The target is a bacterial protein containing a DUF3764 domain, and the sequence used here may be just one domain of it.

Target: MTETTVLDFRLSNSFEEYRDHMNAPEQQAMFAQMGVSTFYIGVCKDDPTRATVMFQGPENVLHDVFINPETKPVVEASGHVYDGTVITRWLA

The binder is a nanobody, numbered sequentially along its chain.

Starting design: QVQLQESGGGLVQAGGSLRLSCAASGTLSSYNIMGWYRQAPGKEREFVATIFSSGYAEYADSVKGRFTISRDNAKNTVYLQMNSLKPEDTAVYYCAVLDFNGFKPKYWGQGTQVTVSS

Modelled complex:
Amino acid sequence: MTETTVLDFRLSNSFEEYRDHMNAPEQQAMFAQMGVSTFYIGVCKDDPTRATVMFQGPENVLHDVFINPETKPVVEASGHVYDGTVITRWLA
Amino acid sequence: QVQLQESGGGLVQAGGSLRLSCAASGTLSSYNIMGWYRQAPGKEREFVATIFSSGYAEYADSVKGRFTISRDNAKNTVYLQMNSLKPEDTAVYYCAVLDFNGFKPKYWGQGTQVTVSS
């Protein structure tokens, strides 16, 4: 089964800086190594410090990578504030 | 501090099969990524396969359909089932644990020799 992982989180940079990091070829290559792709990257209209990203991929991979504490500095390099991230997971 | 021990290498005729094992010991996150690499004489070490703790696997094009990586999370052990072996598969096979930054190897085993005769 495929899994959609939705992350809701705070930004420490601008949304434009975050989006550019996420779209960079190196970052997209890392997602491809996990078998995942992003299909939504957005910022909250009413609060520009809040963002959401939606990933599609194999079950458990994105989630298990994200919750490993070793991932925190990698995630935060994008401007994604790791602590307080809300994760929801959906099956299709 | 992670130690990796490979086993299962040997001599086999072309078309044959081998199964490699790699046991990890020491401090290892439960959401680790493990893999197999190989190095033929005079060549650089090359990627063979990786497996995430979830069981999701990636393979080098040269081994797809012939090799299968698997793991036993309770034992922190990864396996490589190698079928339809070719002389070109002759190499020292290394087990690795990958870093989450760039998914590059950070711990290596000592290697196990696989020799495929024609």
């Amino acid at each position: 089964m495929t899994e959609t992982t939705v992350l809701d989180f705070r930004l420490s940079n601008s949304f434009e800086e975050y989006r550019d990091h996420m779209n960079a070829p190196e970052q997209q290559a890392m997602f491809a190594q996990m078998g995942v792709s992003t299909f939504y990257i957005g910022v909250c209209k009413d609060d520009p410090t809040r963002a959401t990203v939606m990933f599609q991929g194999p079950e458990n991979v994105l989630h298990d990578v994200f919750i490993n504490p070793e991932t925190k500095p990698v995630v935060e390099a994008s401007g994604h504030v790791y602590d307080g991230t809300v994760i929801t997971r959906w099956l299709a | 501090q992670v130690q990796l021990q490979e086993s299962g290498g040997g001599l086999v005729q072309a078309g044959g099969s081998l199964r490699l094992s790699c046991a990890a010991s020491g401090t290892l996150s439960s959401y680790n990524i493990m893999g197999w690499y190989r190095q033929a004489p005079g060549k650089e070490r090359e990627f063979v396969a990786t497996i995430f703790s979830s069981g999701y696997a990636e393979y080098a094009d040269s081994v797809k359909g012939r090799f299968t990586i698997s793991r036993d999370n309770a034992k922190n052990t990864v396996y490589l089932q190698m079928n339809s072996l070719k002389p070109e598969d002759t190499a020292v096979y290394y087990c690795a644990v990958l870093d989450f930054n760039g998914f590059k190897p950070k711990y290596w085993g000592q290697g196990t020799q696989v020799t495929v005769s024609s």

The target's site combines helical residues (M30, Q33, M34, V61, D64, V65, E70, T71, V74) with loop residues (G35, P58, E59, N60, N68). All structures and outcomes here come from computation, with nothing measured by experiment.

Is the G102I variant worth pursuing for binding?

Result: No, it is predicted to bind far worse. The binder's G102, in CDR3, only grazes the target's M30 and Q33. With isoleucine there, no reliable complex emerges. The loop may need glycine's small size or unusual backbone freedom.

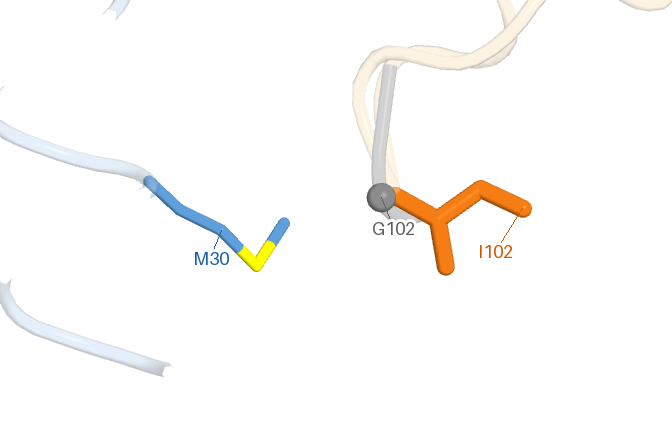
G102I near the target's M30, with the old side chain gray, the new one orange and target residues blue, as in all close-ups. The close-ups each come from a single predicted structure, whose polar contacts are dashed; the description keeps to bonds found in a majority of the models.

What does E58L do to affinity for the target?

Result: It lowers predicted affinity sharply. The binder's E58, in CDR2, just brushes the target's A32 and Q33, yet replacing its charge with greasy leucine leaves the docking uncertain. Such faint contacts do not explain the loss.

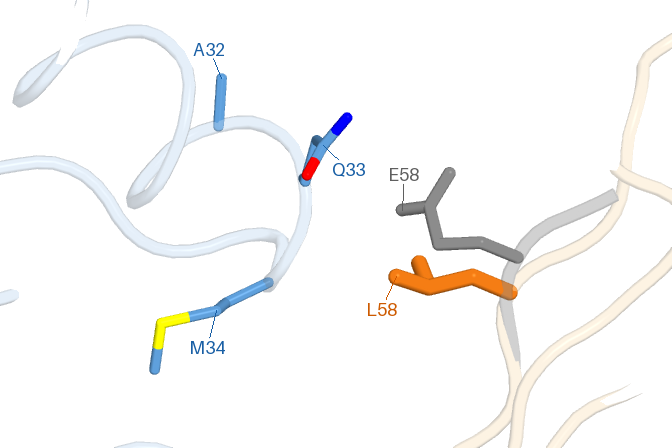
E58L with the target's A32, Q33 and M34.

Is the N101D variant worse at binding than the running best?

Result: No, it is predicted to be better, and becomes the running best. In CDR3, N101 rests against the target's V74. Aspartate, similar in size but negatively charged, touches it more lightly, while the binder's F52 gains contact with the target's Q33. The benefit may come from a small shift in overall fit.

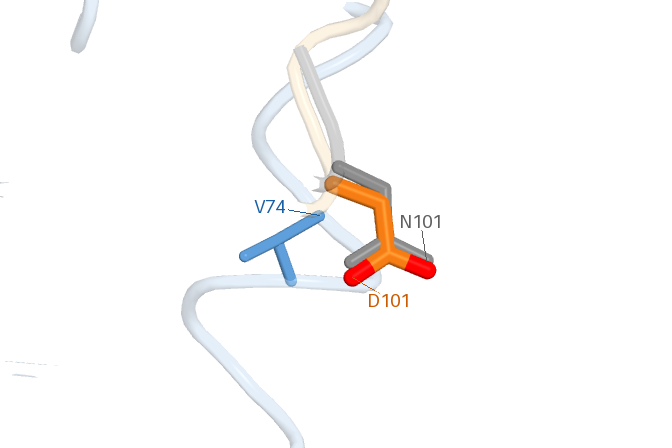
N101D beside the target's V74.

After F52I, does the binder bind the target more or less avidly?

Result: Much less avidly, by prediction. F52, in CDR2, lies against the target's Q33, M34, V61 and V65, a mostly hydrophobic patch. Isoleucine is hydrophobic too, but yields no dependable binding mode, suggesting that the broad, flat ring matters.

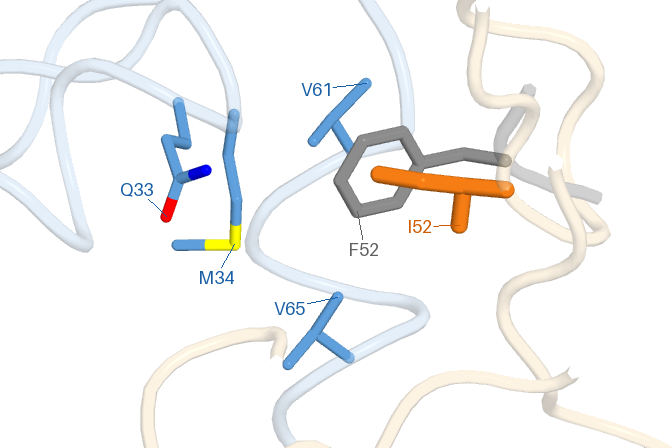
F52I among the target's Q33, M34, V61 and V65.

What's the predicted effect of G102W on binding?

Result: Negative, and strongly so. The largest side chain replaces the glycine skimming the target's M30 and Q33, and the binder can no longer be placed with confidence. As with isoleucine, crowding or lost flexibility is a plausible cause.

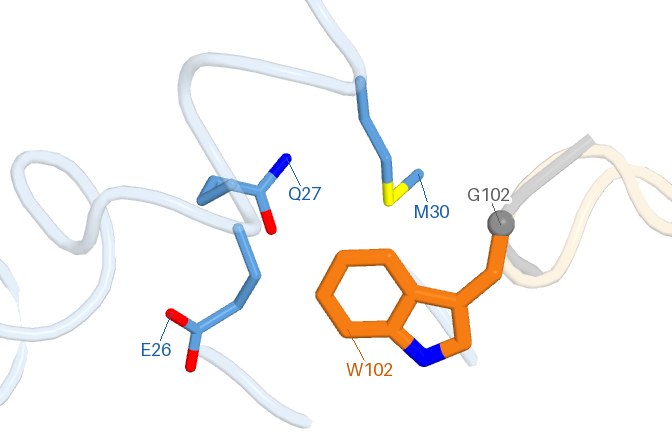
G102W near the target's E26, Q27 and M30.

Is Y56F with F100Y likely to be harmful to binding?

Result: Yes, it is predicted to be very harmful. Y56, in CDR2, covers the target's M34, G35, P58 and V61, while F100, in CDR3, meets its V65, N68 and E70. One ring loses a hydroxyl, the other gains one, and the modelled complex becomes unreliable. Either swap could be responsible.

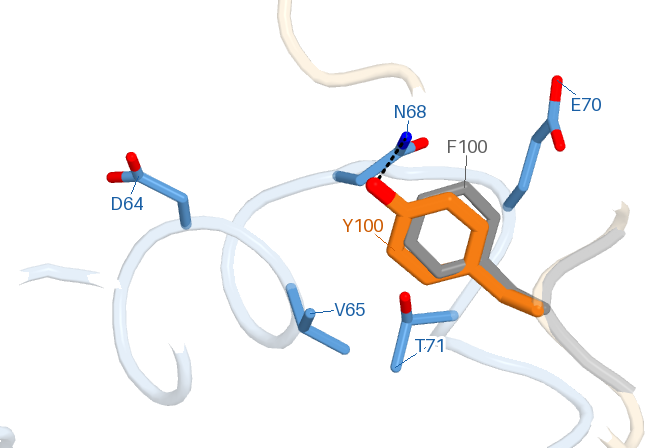
F100Y with the target's D64, V65, N68, E70 and T71.

Is the E58N variant worth pursuing for binding?

Result: Not as it stands, since predicted binding is far worse. The binder's E58 lies at the fringe of the target's A32, Q33 and G35. Shorter, neutral asparagine stays polar but gives no convincing placement, which these light contacts again leave unexplained.

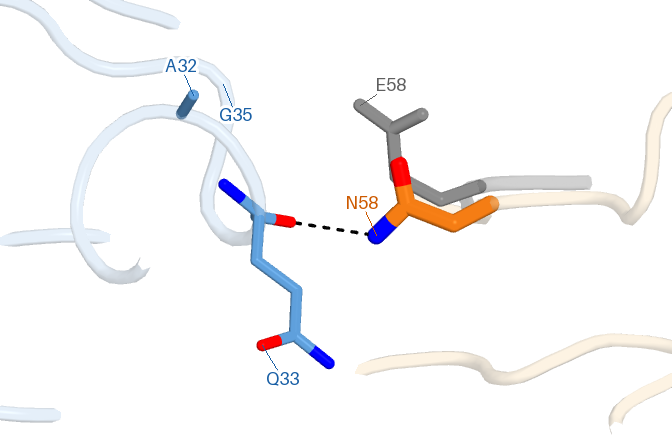
E58N near the target's A32, Q33 and G35.

What does I33V do to affinity for the target?

Result: It leaves predicted affinity about the same, and the swap is not kept. Neither isoleucine nor the smaller valine at this CDR1 position makes lasting contact with the target, which probably explains the tolerance. The binder's F100 loses touch with the target's E70 at little apparent cost.

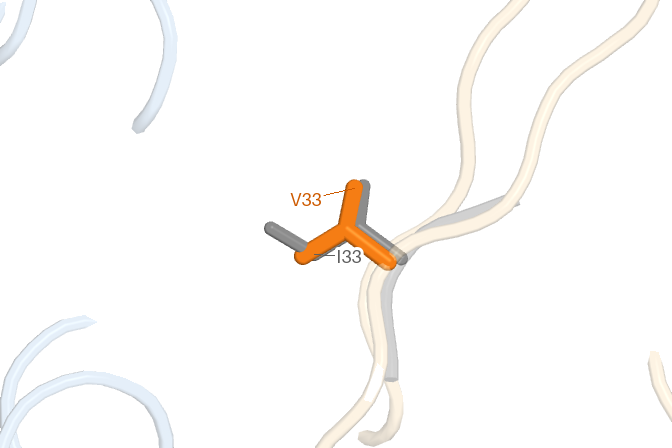
I33V, with no target residue close enough to draw.

Is the variant with S29D and D101H worse at binding than the running best?

Result: Yes, far worse in the prediction. S29, in CDR1, glances off the target's N68 and E70, and D101 off its V74. The variant finds no settled position. A new negative charge near the target's E70 could be repelled, or histidine could be too bulky, but the pair cannot separate these.

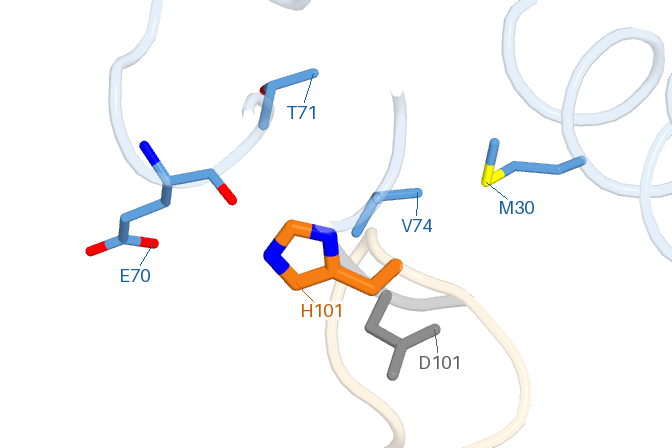
D101H with the target's M30, E70, T71 and V74.

After Y31F, does the binder bind the target more or less avidly?

Result: Far less avidly, the modelling suggests. Y31, in CDR1, leans on the target's D64 and I67. Phenylalanine keeps D64 but loses I67, and the binder's F52 slips away from the target's Q33. The tyrosine hydroxyl may help hold this arrangement, though no hydrogen bond from it is identified.

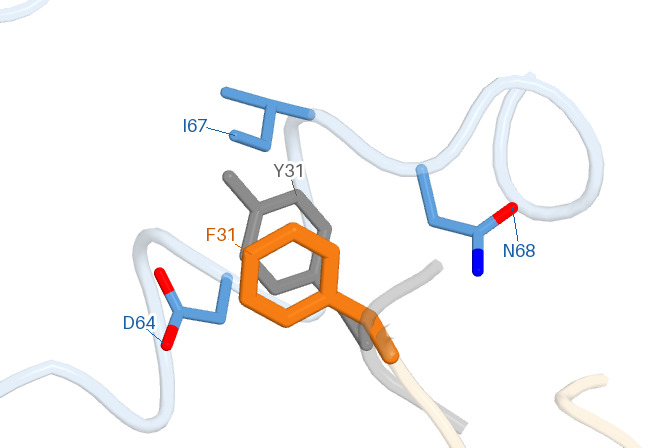
Y31F beside the target's D64, I67 and N68.

What's the predicted effect of S29F with G102L on binding?

Result: Negative, by a wide margin. Bulky hydrophobic groups replace the binder's serine near the target's N68 and E70 and its glycine near M30 and Q33, and no credible complex forms. This fits the earlier losses at position 102, although S29F may contribute.

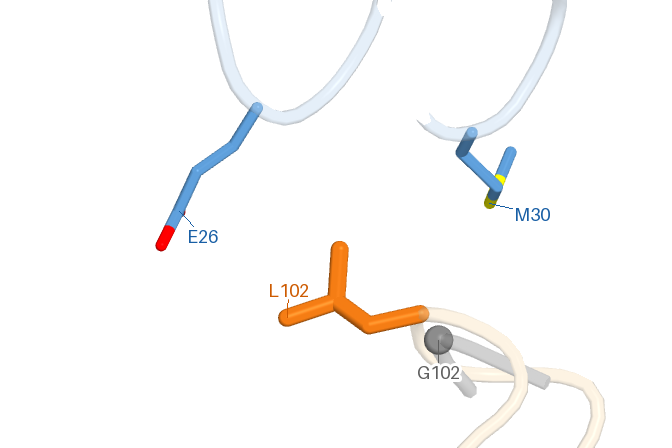
G102L near the target's E26 and M30.

Is S29L with E58N likely to be harmful to binding?

Result: No, it is predicted to be beneficial, and both swaps join N101D in the running best. The binder's L29 has no persistent target contact, where serine brushed N68 and E70, and its N58 retains only a light touch on the target's Q33. Elsewhere, the binder's S54 settles against the target's V61, while Y31 stops leaning on D64 and I67, suggesting that the binder reseats itself.

E58N alone fared far worse on the same background, so its effect evidently depends on position 29. S29L is not tested alone, and the contacts do not show why the pair works.

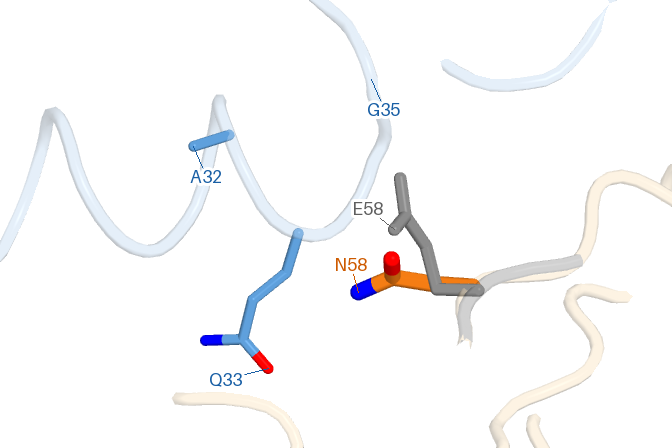
E58N, paired here with S29L, near the target's A32, Q33 and G35.

Is the variant with Y56V and F100H worth pursuing for binding?

Result: No, it is expected to bind far worse. Valine offers less surface than the binder's tyrosine to the target's M34, G35, P58 and V61, and histidine puts a more polar ring by its V65. The docking becomes doubtful, and the blame cannot be assigned to either swap.

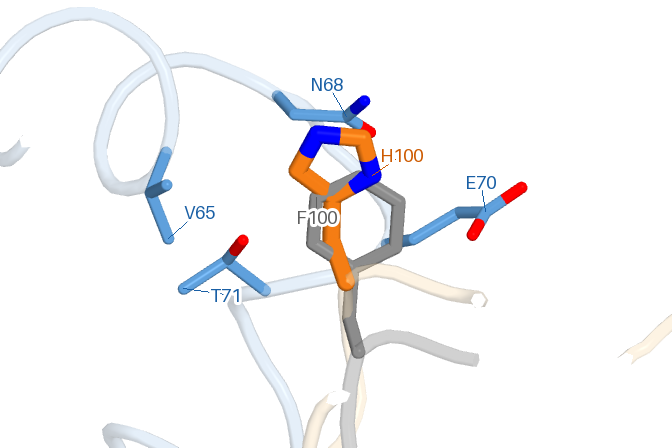
F100H with the target's V65, N68, E70 and T71.

What does F52Y with F100E do to affinity for the target?

Result: It greatly lowers predicted affinity, leaving no trustworthy complex. Both of these binder phenylalanines contact the target's V65. Tyrosine brings a hydroxyl to the hydrophobic patch, while glutamate removes a ring and puts negative charge near the target's E70. Either could be costly.

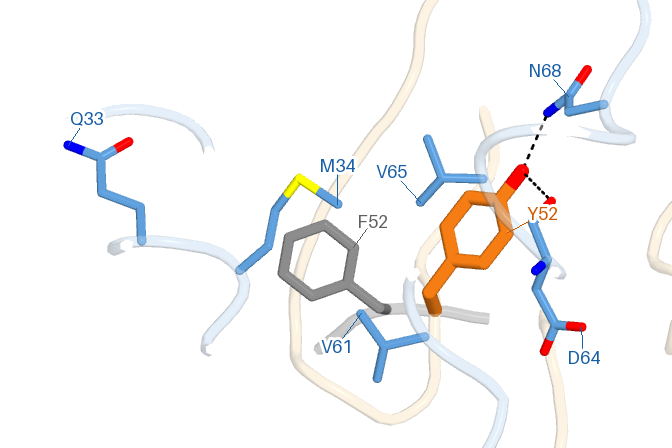
F52Y with the target's Q33, M34, V61, D64, V65 and N68.

Is the variant with S53H and S54V worse at binding than the running best?

Result: Yes, it is computed to be much worse. In CDR2, S53 grazes the target's D64, and S54 nestles against its N60 and V61. With both enlarged, the binder has no clear resting place. One or both positions may need serine's small size or hydroxyl.

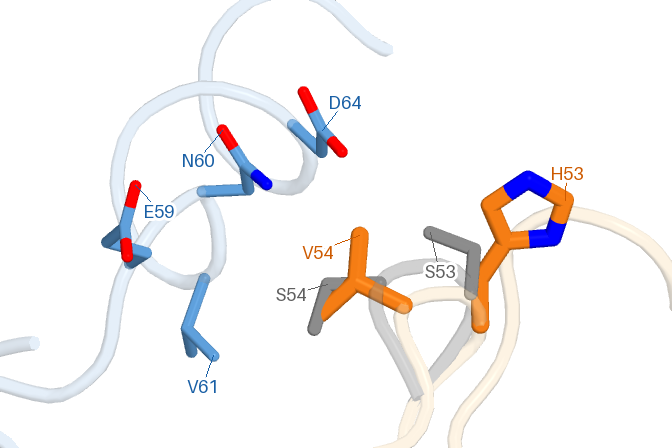
S53H and S54V beside the target's E59, N60, V61 and D64.

After D101Y, does the binder bind the target more or less avidly?

Result: Much less avidly, according to the prediction. The binder's D101 by now sits against the target's V74. A tyrosine ring might seem a natural partner for valine, but it gives no reliable fit. Since asparagine and aspartate are both accommodated, this spot seems to prefer a short polar side chain.

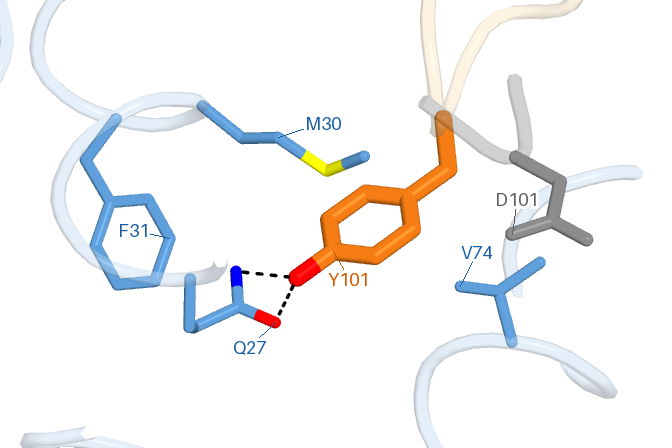
D101Y with the target's Q27, M30, F31 and V74.

What's the predicted effect of Y56N with F100R on binding?

Result: Negative, heavily so. The binder gives up its ring over the target's M34, G35, P58 and V61 and its ring against V65, N68 and E70. Arginine could in principle pair with E70, but no well-defined complex appears. Lost aromatic surface at either position may be the reason.

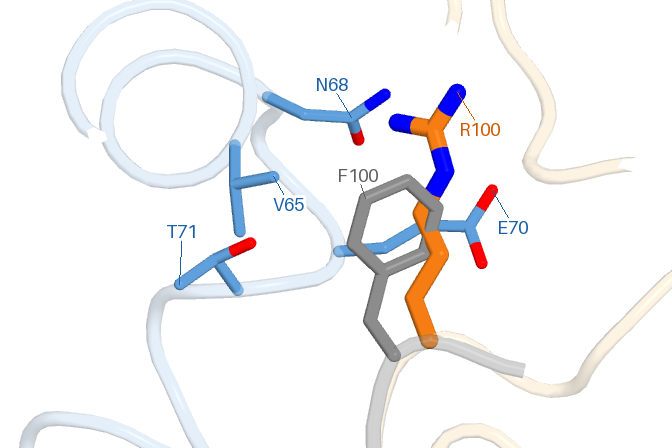
F100R, laid onto the earlier design's pose, with the target's V65, N68, E70 and T71.

Is F52L likely to be harmful to binding?

Result: Yes, the predicted harm is large. Leucine replaces the binder's ring amid the target's Q33, M34, V61 and V65, and the placement becomes uncertain. Together with F52I, this suggests that hydrophobicity alone cannot substitute for phenylalanine's shape.

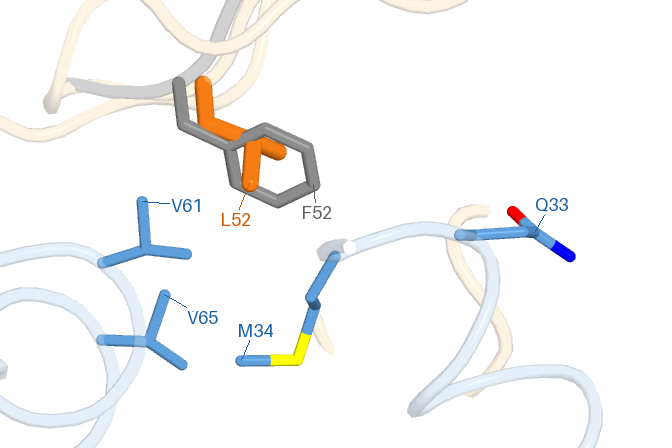
F52L among the target's Q33, M34, V61 and V65.

Is the F100I variant worth pursuing for binding?

Result: No, predicted binding falls steeply. Branched isoleucine replaces the binder's ring against the target's V65, N68 and E70, and no convincing complex remains. Because this swap comes alone, it shows that position 100 is sensitive in its own right, probably to the shape of its side chain.

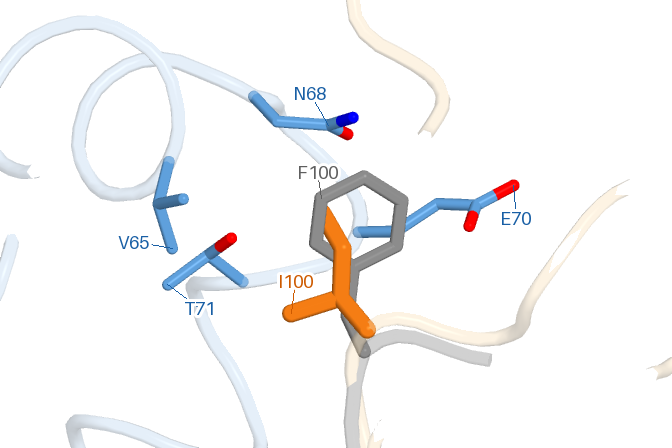
F100I with the target's V65, N68, E70 and T71.

The best design overall carries S29L, E58N and N101D. It is predicted to bind far better than the start, with moderate confidence in the modelled interface.

Final design: QVQLQESGGGLVQAGGSLRLSCAASGTLLSYNIMGWYRQAPGKEREFVATIFSSGYANYADSVKGRFTISRDNAKNTVYLQMNSLKPEDTAVYYCAVLDFDGFKPKYWGQGTQVTVSS

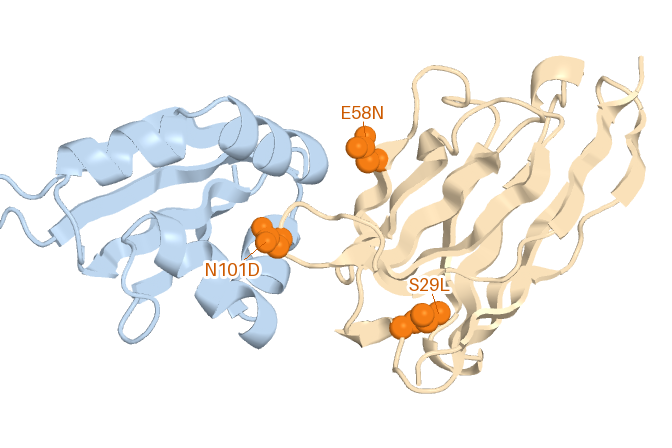
The whole final complex, with the target pale blue, the binder pale orange and side chains that differ from the start as orange spheres.

For this target, the predictions favor aromatic rings spread over its methionines and valines. The binder's F52 covers the target's Q33, M34, V61 and V65, and its F100 meets V65, N68 and E70. Single swaps support phenylalanine at both positions. Its Y56 covers the target's M34, G35, P58 and V61 but is changed only in pairs, and its F103, against M30, Q33 and M34, is untested.

Around these rings, the predictions favor small binder residues: glycine at 102, aspartate at 101 against the target's V74 and, less certainly, serines at 53 and 54. In the final model, the backbone of the binder's Y31 hydrogen-bonds to the target's N68, and its K106 forms a salt bridge with the target's E70. Tyrosine is preferred to phenylalanine at 31, and the binder's L29 and N58 are best kept together. The changes to avoid are aliphatic replacements for F52 or F100, added bulk at 101 or 102, and leucine or asparagine at 58 while position 29 is still serine.